# Shaping a minibinder against a WD repeat protein

The binder covers a stretch of β-strands and connecting loops on WD repeat-containing protein 90-like from Xenia sp. Carnegie-2017. This surface offers backbone for strand pairing, a spread of aliphatic and aromatic side chains, and a loop bearing a positive charge. All structures and binding effects described here are computed, and none has been measured.

Target sequence: MADVVMYCGYGLRKLIQFYSLSQRKVFRTILLTQWASCLEISPKGHLIAVGTKDRLVKVIDYDKGSFQDFDMHCDSISHVTFSPTGDKLFSVGFSDVALWKVLI

Starting 91-residue minibinder: GIREYDATIALRRRDGAVRRFSFLAPVRLSSLDRGHVAAQAPPLRDGAPPGPVTLLLPAAVLEAGSLTLPIEDEDDDEVPAEFEFRPRRRR

Predicted structure:
């Protein structure tokens, strides 16, 4: 989606917004229950990964609204990244790292 | 790789006031057509907590060097935020 900006962070409430450059408007908003600290898109383009300040990592299918939670970290998440095929997710907390299988 | 940008955010409030913030923005380029901006920004409004601002954006926006996004603040006001990005020169 070369026309789309995805953004989140403090000052933007607990949400992720999708903005169309050509339409100059937000066309999708995903509500979150925790503050997002990092964001990554799947190489397949239908999933996003969100790291939060409250130890949680979410992978979200933004078309279907389904999600998968990874809650084994001990501290806030600083970085998330998908494997090149998108079938695994690497997540980095302040004190630990984890590798997860993406099931959705 | 990571490229460093000098970045500014300008917020135009509906009363006409403009608030400006400057910060260093490390940008991770994950493909030829996408840039990932993850930066620790100052509070966008008085009383708001400081925190990261994350943008996933087309590389063409970084080449143009500017972008305006609507941002809802903690008071549910939607304000335009003007981002400018300039590549940082090496010493």
């Amino acid at each position: 989606m070369a026309d789309v900006v995805m953004y989140c962070g403090y000052g933007l409430r607990k949400l992720i917004q999708f903005y169309s450059l050509s339409q100059r408007k937000v066309f999708r908003t995903i509500l979150l229950t925790q503050w997002a600290s990092c964001l990554e898109i799947s190489p397949k383009g239908h999933l996003i990964a969100v790291g939060t300040k409250d130890r949680l990592v979410k992978v979200i299918d933004y078309d279907k609204g389904s999600f998968q939670d990874f809650d084994m970290h001990c501290d806030s998440i600083s970085h998330v990244t998908f494997s090149p095929t998108g079938d695994k997710l690497f997540s980095v907390g302040f004190s630990d790292v984890a590798l997860w299988k993406v099931l959705i | 790789g990571i490229r460093e940008y000098d970045a500014t955010i300008a917020l135009r409030r509906r009363d006409g006031a403009v608030r400006r913030f400057s910060f260093l923005a490390p940008v991770r380029l994950s493909s030829l057509d996408r840039g990932h901006v993850a930066a620790q920004a100052p509070p966008l409004r008085d009383g708001a907590p400081p925190g990261p601002v994350t943008l996933l954006l087309p590389a063409a926006v970084l080449e143009a060097g500017s972008l305006t996004l609507p941002i809802e603040d903690e008071d549910d006001d939607e304000v335009p935020a003007e981002f400018e990005f300039r590549p940082r020169r090496r010493r």

At the start, the binder's fourth strand runs along the target, with Pro52, Thr54 and Leu56 making backbone hydrogen bonds to target Tyr10, Cys8 and Met6. The third and fifth strands add further contacts, and binder Glu72 and Asp76 form salt bridges with target Arg13.

Each mutant is made from, and compared with, the working design, meaning the best one so far. Residues belong to the binder unless marked as the target's.

## The periphery and the paired strand

Q: What happens when Asp15Arg, Ala48Gly and Ala59Phe are made together?

A: Predicted affinity is about the same, and the starting design stays. Positions 15 and 48 lie in loops and 59 in the helix, and none holds a steady contact with the target before or after. That may be why changes in charge and size matter so little here.

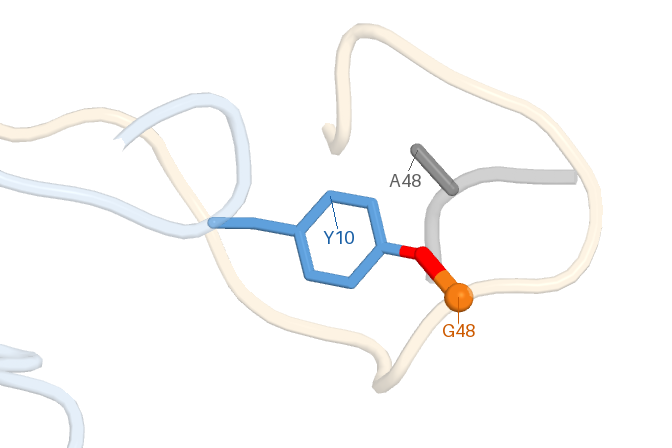
Ala48Gly near target Tyr10, with the old side chain gray, the new one orange and target residues blue. Only one of the repeated predictions is pictured each time, with dashes for its possible hydrogen bonds; some don't hold up in repeat predictions, and the text doesn't count them.

Q: How do Ile71Val, Asp73Asn and Asp76Arg, in the fifth and sixth strands, fare?

A: They leave predicted affinity essentially unchanged and are not kept. Position 71 shifts from target Leu12 to target Tyr10, and Asn73 makes no lasting contact. Arg76 replaces a salt bridge with a like charge near target Arg13, so that bridge may be dispensable, or its loss may be offset elsewhere.

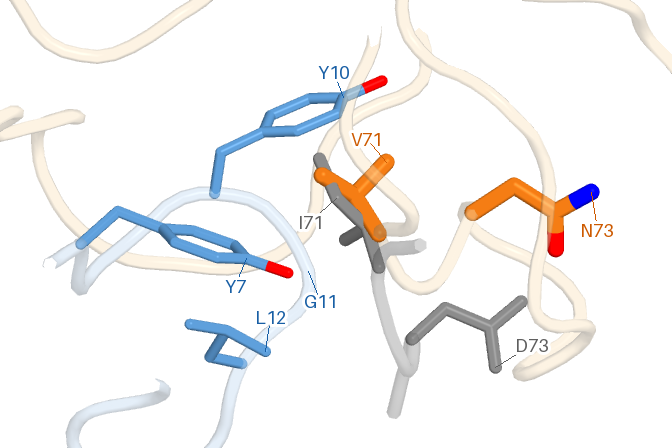
Ile71Val and Asp73Asn beside target Tyr7, Tyr10, Gly11 and Leu12.

Q: What does Pro58Val do at the end of the fourth strand?

A: Predicted affinity is far lower. Pro58 nestles against target Ala2, Val4 and Leu21, whereas the mutant cannot be placed on the target with confidence. Valine is also nonpolar, which suggests that the shape of the proline ring, or its restraint on the backbone, is what counts.

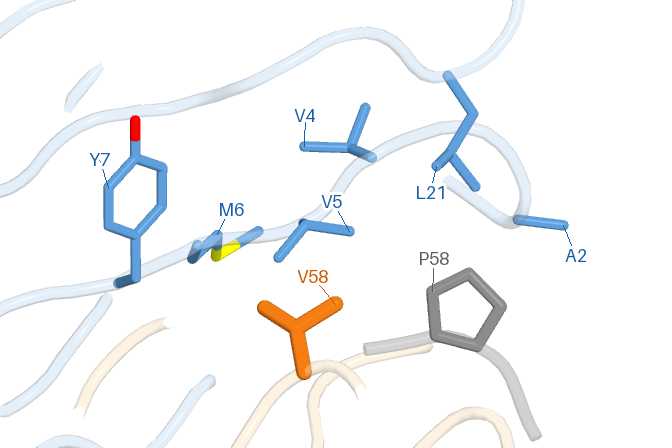
Pro58Val laid onto the working design's pose, near target Ala2, Val4 and Leu21.

## The flanking strands and the helix

Q: What follows from Val18Ala in the second strand and Arg34Tyr in the third?

A: The pair is expected to help, and both enter the working design. Arg34 hydrogen-bonds to the backbone of target Met1 and Val4. Tyr34 keeps the latter bond and also lies against target Ala2, Val4, Met6 and Ile41. A ring with a hydroxyl plausibly suits this mix of nonpolar side chains and open backbone. Position 18 has no steady target contact, though an indirect contribution is possible.

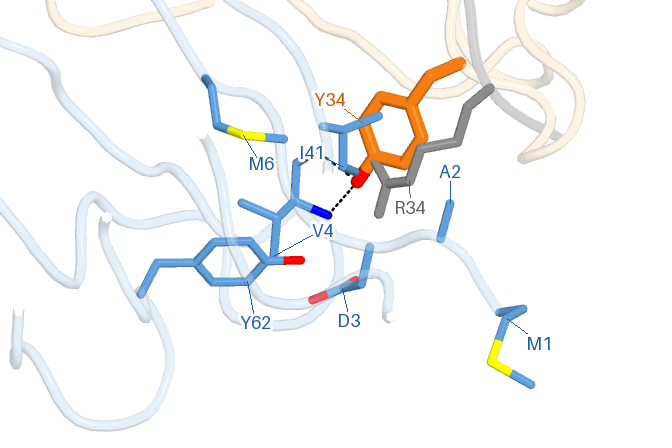
Arg34Tyr among target Met1, Ala2, Val4, Met6 and Ile41.

Q: What is the effect of Leu44Gln, in a loop, together with Ile71Val?

A: This mutant has lower predicted affinity and is set aside. Both original side chains rest on target Leu12, while Gln44 only grazes target Tyr10 and Val71 only grazes target Tyr7. Making one polar and shortening the other probably removes nonpolar cover from the target loop.

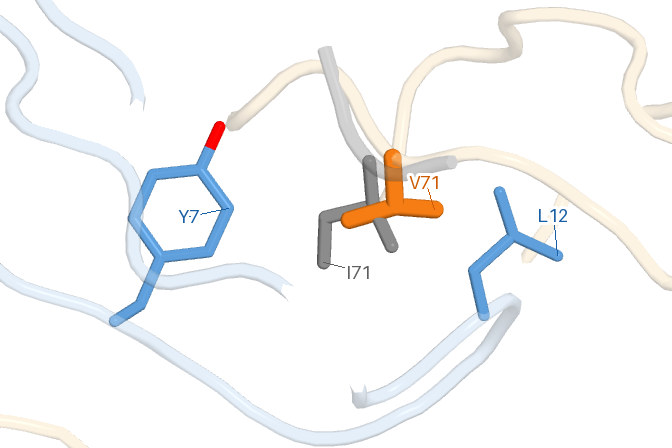
Ile71Val with target Tyr7 and Leu12.

Q: How does the design respond to Val61Phe, Thr68Val and Asp76Tyr?

A: The combination is expected to hurt badly. In the helix, Phe61 loses valine's contact with target Leu21. Tyr76 gives up the salt bridge to target Arg13, and the bridge from Glu72 goes too. A new backbone hydrogen bond from Val68 to target Tyr19 apparently cannot compensate, though no single mutation can be blamed.

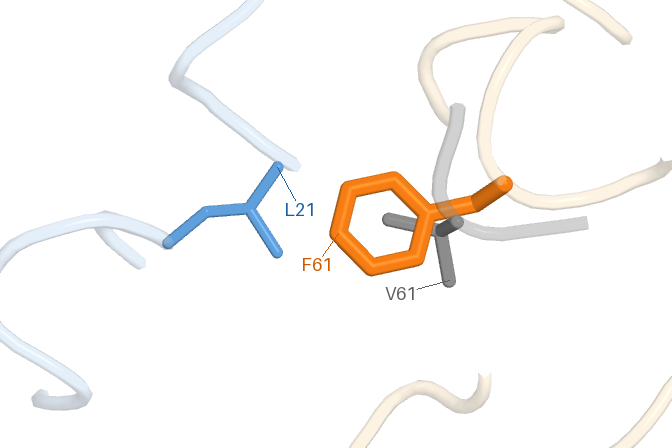
Val61Phe and target Leu21.

## Along the paired strand

Q: Does Leu55Met, in the middle of the fourth strand, change anything?

A: Predicted affinity is higher, and Met55 is carried forward. Both residues sit against target Tyr7, and flexible, sulfur-containing methionine may fit that ring better. Contacts also shift elsewhere: Tyr34 gains a hydrogen bond to the backbone of target Asp3 but loses some packing, and His36 settles against target Glu40 and Ile41. The benefit may therefore not be purely local.

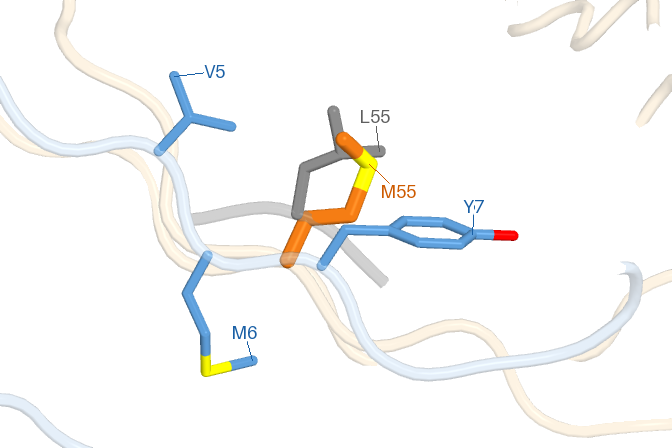
Leu55Met alongside target Val5, Met6 and Tyr7.

Q: What about Tyr34Val, Ala48Val and Pro52Trp?

A: Together they lower predicted affinity. Val34 merely brushes target Ile41, without tyrosine's hydrogen bonds to the backbone of target Asp3 and Val4. Trp52 stays paired with target Tyr10 but moves its side-chain contact there from target Trp35, and Val48 has no steady partner. The lost tyrosine is a plausible cause, but it is not tested alone.

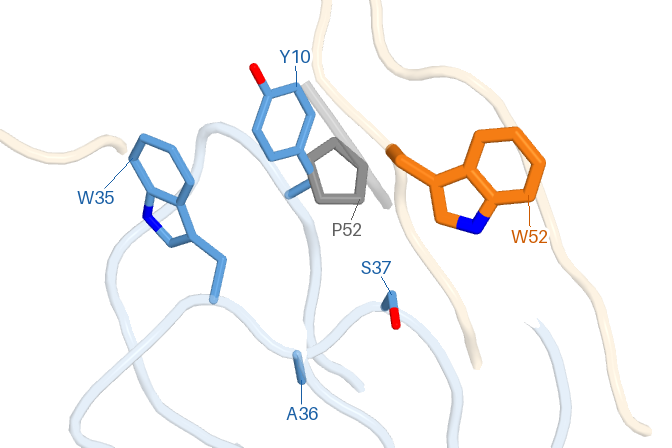
Pro52Trp near target Tyr10, Trp35, Ala36 and Ser37.

Q: How does Pro58Ile compare with the working design?

A: Its predicted affinity is far lower. Proline touches target Ala2 through Val5 as well as target Leu21, and with isoleucine no reliable bound arrangement emerges. As with valine, a branched hydrophobic side chain seems unable to replace the ring where the strand gives way to the helix.

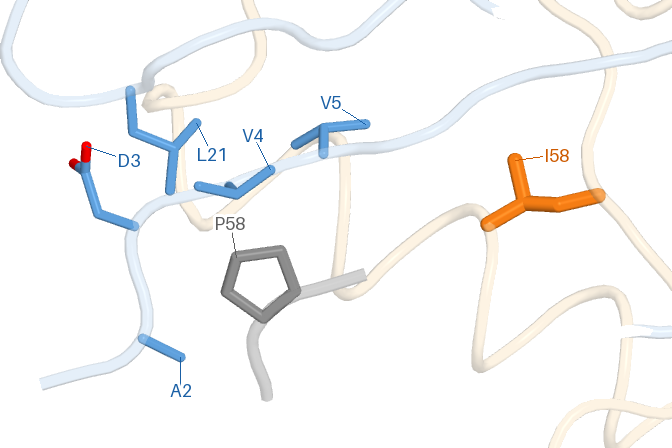
Pro58Ile laid onto the working design's pose, beside target Ala2 through Val5 and Leu21.

## Around target Tyr10 and Ile41

Q: What comes of Phe21Arg, Gln40Leu and Leu44Arg?

A: A large drop in affinity is predicted. Phe21, in the second strand, and Leu44 both lean on target Tyr10, and neither arginine maintains that contact. Position 40 has no steady partner either way. Lost nonpolar packing is a likely reason, perhaps worsened by adding positive charge near a target loop that already carries one.

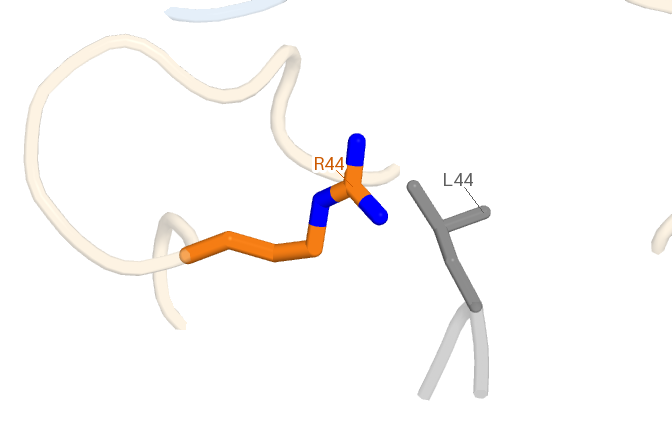
Leu44Arg, with the old binder laid onto the new pose and no target residue close enough to draw.

Q: Where do Leu56Lys and Asp76Glu take the design?

A: They are expected to hurt greatly. Lys56 keeps its backbone pairing with target Met6 and gains a salt bridge to target Glu40, but loses leucine's contact with target Ile41. Glu76 still bridges to target Arg13. Placing a charge beside nonpolar target Met6 and Leu39 may cost more than the new ion pair returns.

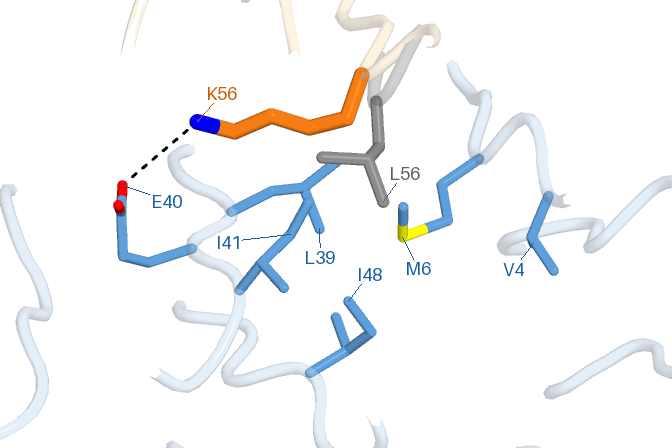
Leu56Lys among target Met6, Leu39, Glu40 and Ile41.

Q: What is the result of Leu44His, Leu57Phe and Thr68Ala?

A: Predicted affinity is lower. Phe57 makes fuller contact with target Val5 than leucine does, but His44 retains only a glancing touch on target Tyr10. Position 68 remains at the fringe of target Tyr19. Looser loop packing, along with the lost hydrogen bond from Tyr34 to target Asp3, may outweigh the gains.

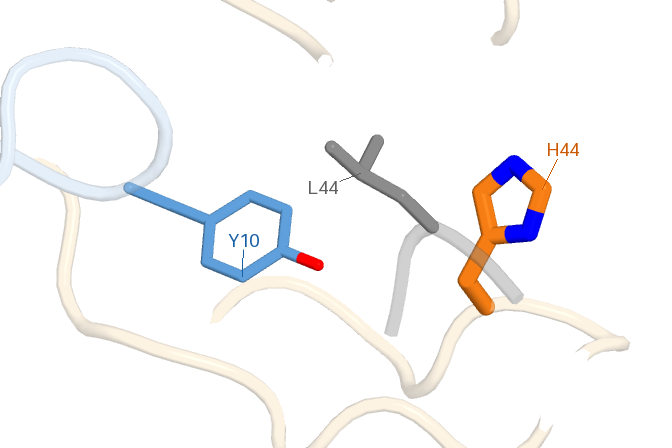
Leu44His next to target Tyr10.

Q: How do two asparagines, from Leu32Asn and Asp73Asn, affect the design?

A: The pair is expected to hurt. Asn32, in a loop, hydrogen-bonds to the backbone of target Ser42, and Asn73 pairs with the backbone of target Gly11. However, leucine's packing against target Ile41 and Pro43 disappears. Polar groups give up bonds to water when they bond to a partner, so the exchange may be a poor one.

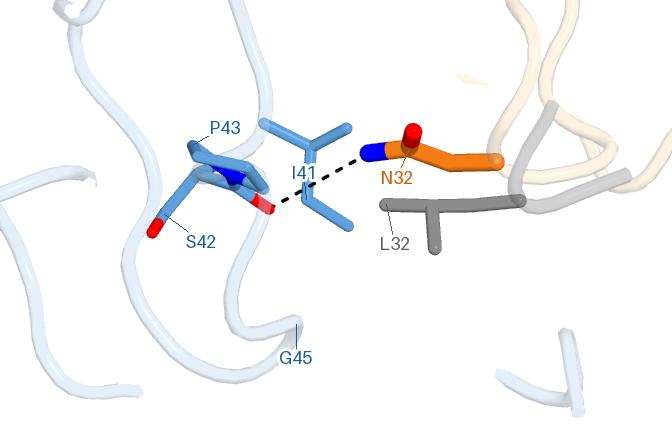
Leu32Asn by target Ile41, Ser42, Pro43 and Gly45.

## The target's Tyr10 to Arg13 loop and neighboring strands

Q: What happens when Glu72Asp shortens an acidic side chain in the fifth strand?

A: Little change in affinity is predicted, so Glu72 stays. Aspartate preserves the salt bridge to target Arg13 and the backbone hydrogen bond to target Gln17. It loses backbone pairing with target Arg13 but lies against that residue and target Leu15. Either length seems acceptable when the charge is retained.

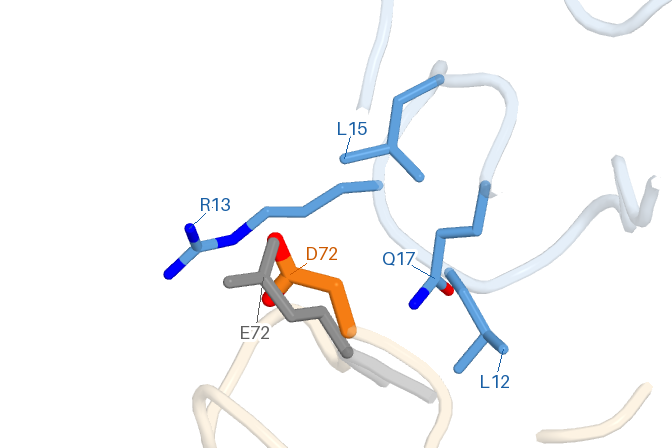
Glu72Asp with target Leu12, Arg13, Leu15 and Gln17.

Q: What do Ala41Thr, Leu44Gly and Leu56Met do together?

A: They give lower predicted affinity. Ala41, in the third strand, and Leu44 both contact target Tyr10, and neither replacement does so steadily. Met56 reproduces leucine's contacts with target Met6, Leu39 and Ile41. This points toward the uncovered tyrosine as the cause, although methionine is not tested separately.

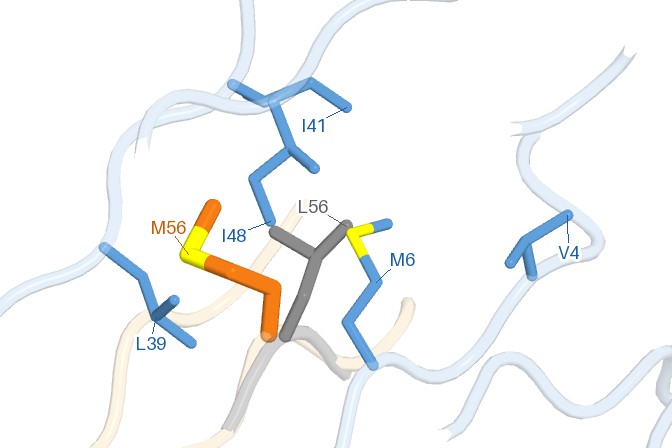
Leu56Met facing target Met6, Leu39, Ile41 and Ile48.

Q: How does a mutant with His36Thr, Leu44Ile and Ile71Val fare?

A: Its predicted affinity is higher, and all three mutations join the working design. Position 36 moves from target Glu40 and Ile41 to target Leu39, perhaps helped by threonine's preference for strands. Ile44 still covers target Tyr10, and Val71 still meets target Leu12, which Leu11 now reaches too. Ile71Val also appears in an unchanged mutant and a poorer one, so it cannot be called helpful by itself.

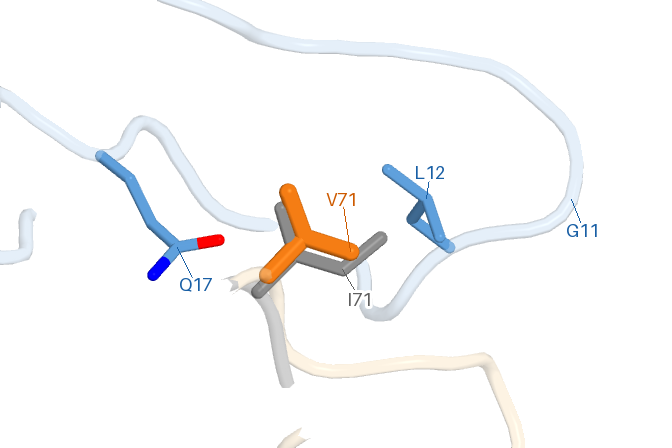
Ile71Val near target Gly11, Leu12 and Gln17.

Q: What is the effect of Leu11Ile, in the first strand, with Asp76Glu?

A: Predicted affinity holds about level, and neither is adopted. Ile11 touches target Leu12 as leucine does, while Glu76 stays against target Arg13 without the salt bridge. This again suggests that the bridge from position 76 is optional, and that lysine is the likelier culprit in the earlier pairing of Leu56Lys with Asp76Glu.

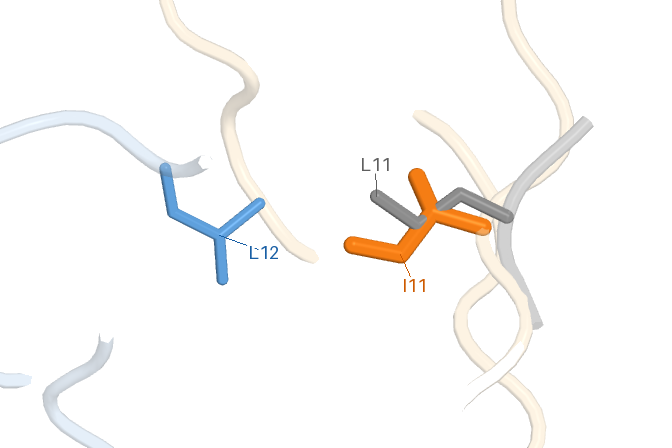
Leu11Ile beside target Leu12.

Q: What does Glu72Leu do?

A: It is expected to hurt. Glutamate holds target Arg13 through a salt bridge and backbone pairing, and also hydrogen-bonds to target Gln17. Leucine only skims these residues and their neighbors. The charge may help hold this part of the strand close enough for its backbone to bond.

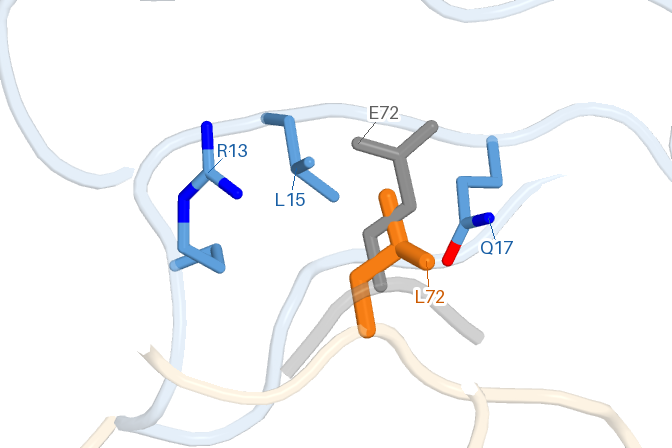
Glu72Leu with target Arg13, Leu15 and Gln17.

Q: And what about Glu72Phe?

A: Predicted affinity is lower here too, and Glu72 remains. The ring rests against target Arg13, but the salt bridge and the backbone hydrogen bonds at this position are gone. Since aspartate is tolerated and both nonpolar replacements fall short, negative charge appears to be the useful feature.

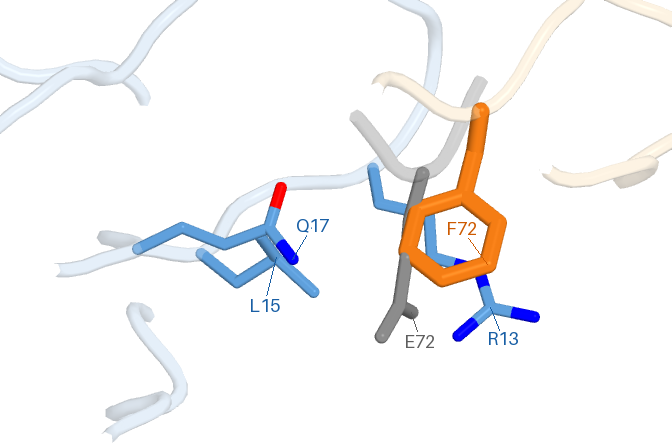
Glu72Phe with target Arg13, Leu15 and Gln17.

## The whole interface

The best design overall carries Val18Ala, Arg34Tyr, His36Thr, Leu44Ile, Leu55Met and Ile71Val. Its predicted affinity is far higher than that of the starting design, and its interface is modelled with confidence.

Final sequence: GIREYDATIALRRRDGAARRFSFLAPVRLSSLDYGTVAAQAPPIRDGAPPGPVTMLLPAAVLEAGSLTLPVEDEDDDEVPAEFEFRPRRRR

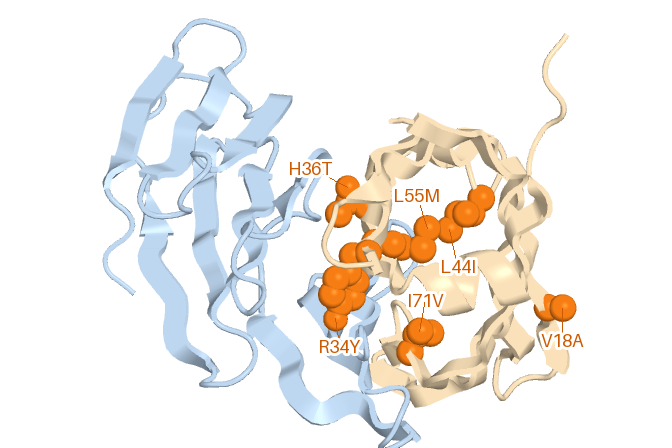
The final complex, with the target pale blue, the binder pale orange and side chains that differ from the start as orange spheres.

The predictions favor a binder that pairs a strand with target Met6, Cys8 and Tyr10 and surrounds that pairing with nonpolar contacts. Along this strand, single mutations support methionine at 55, against target Tyr7, and proline at 58, against target Ala2, Val4 and Leu21. They also support an acid at 72, either glutamate or aspartate, facing target Arg13.

Evidence from combined mutations is less direct. It favors tyrosine at 34 for both packing and hydrogen bonds to the target backbone, leucine at 32 and 56, and valine at 61. It also favors threonine at 36 together with branched nonpolar residues at 44 and 71, which cover target Tyr10 and Leu12. The salt bridge from position 76 appears less important.

The predictions argue against replacing Pro58 with a branched side chain, making position 72 nonpolar, putting a charge at 56, or stripping nonpolar cover from target Tyr10, Leu12 and Pro43. On this surface, a new hydrogen bond or salt bridge is not expected to make up for lost hydrophobic packing.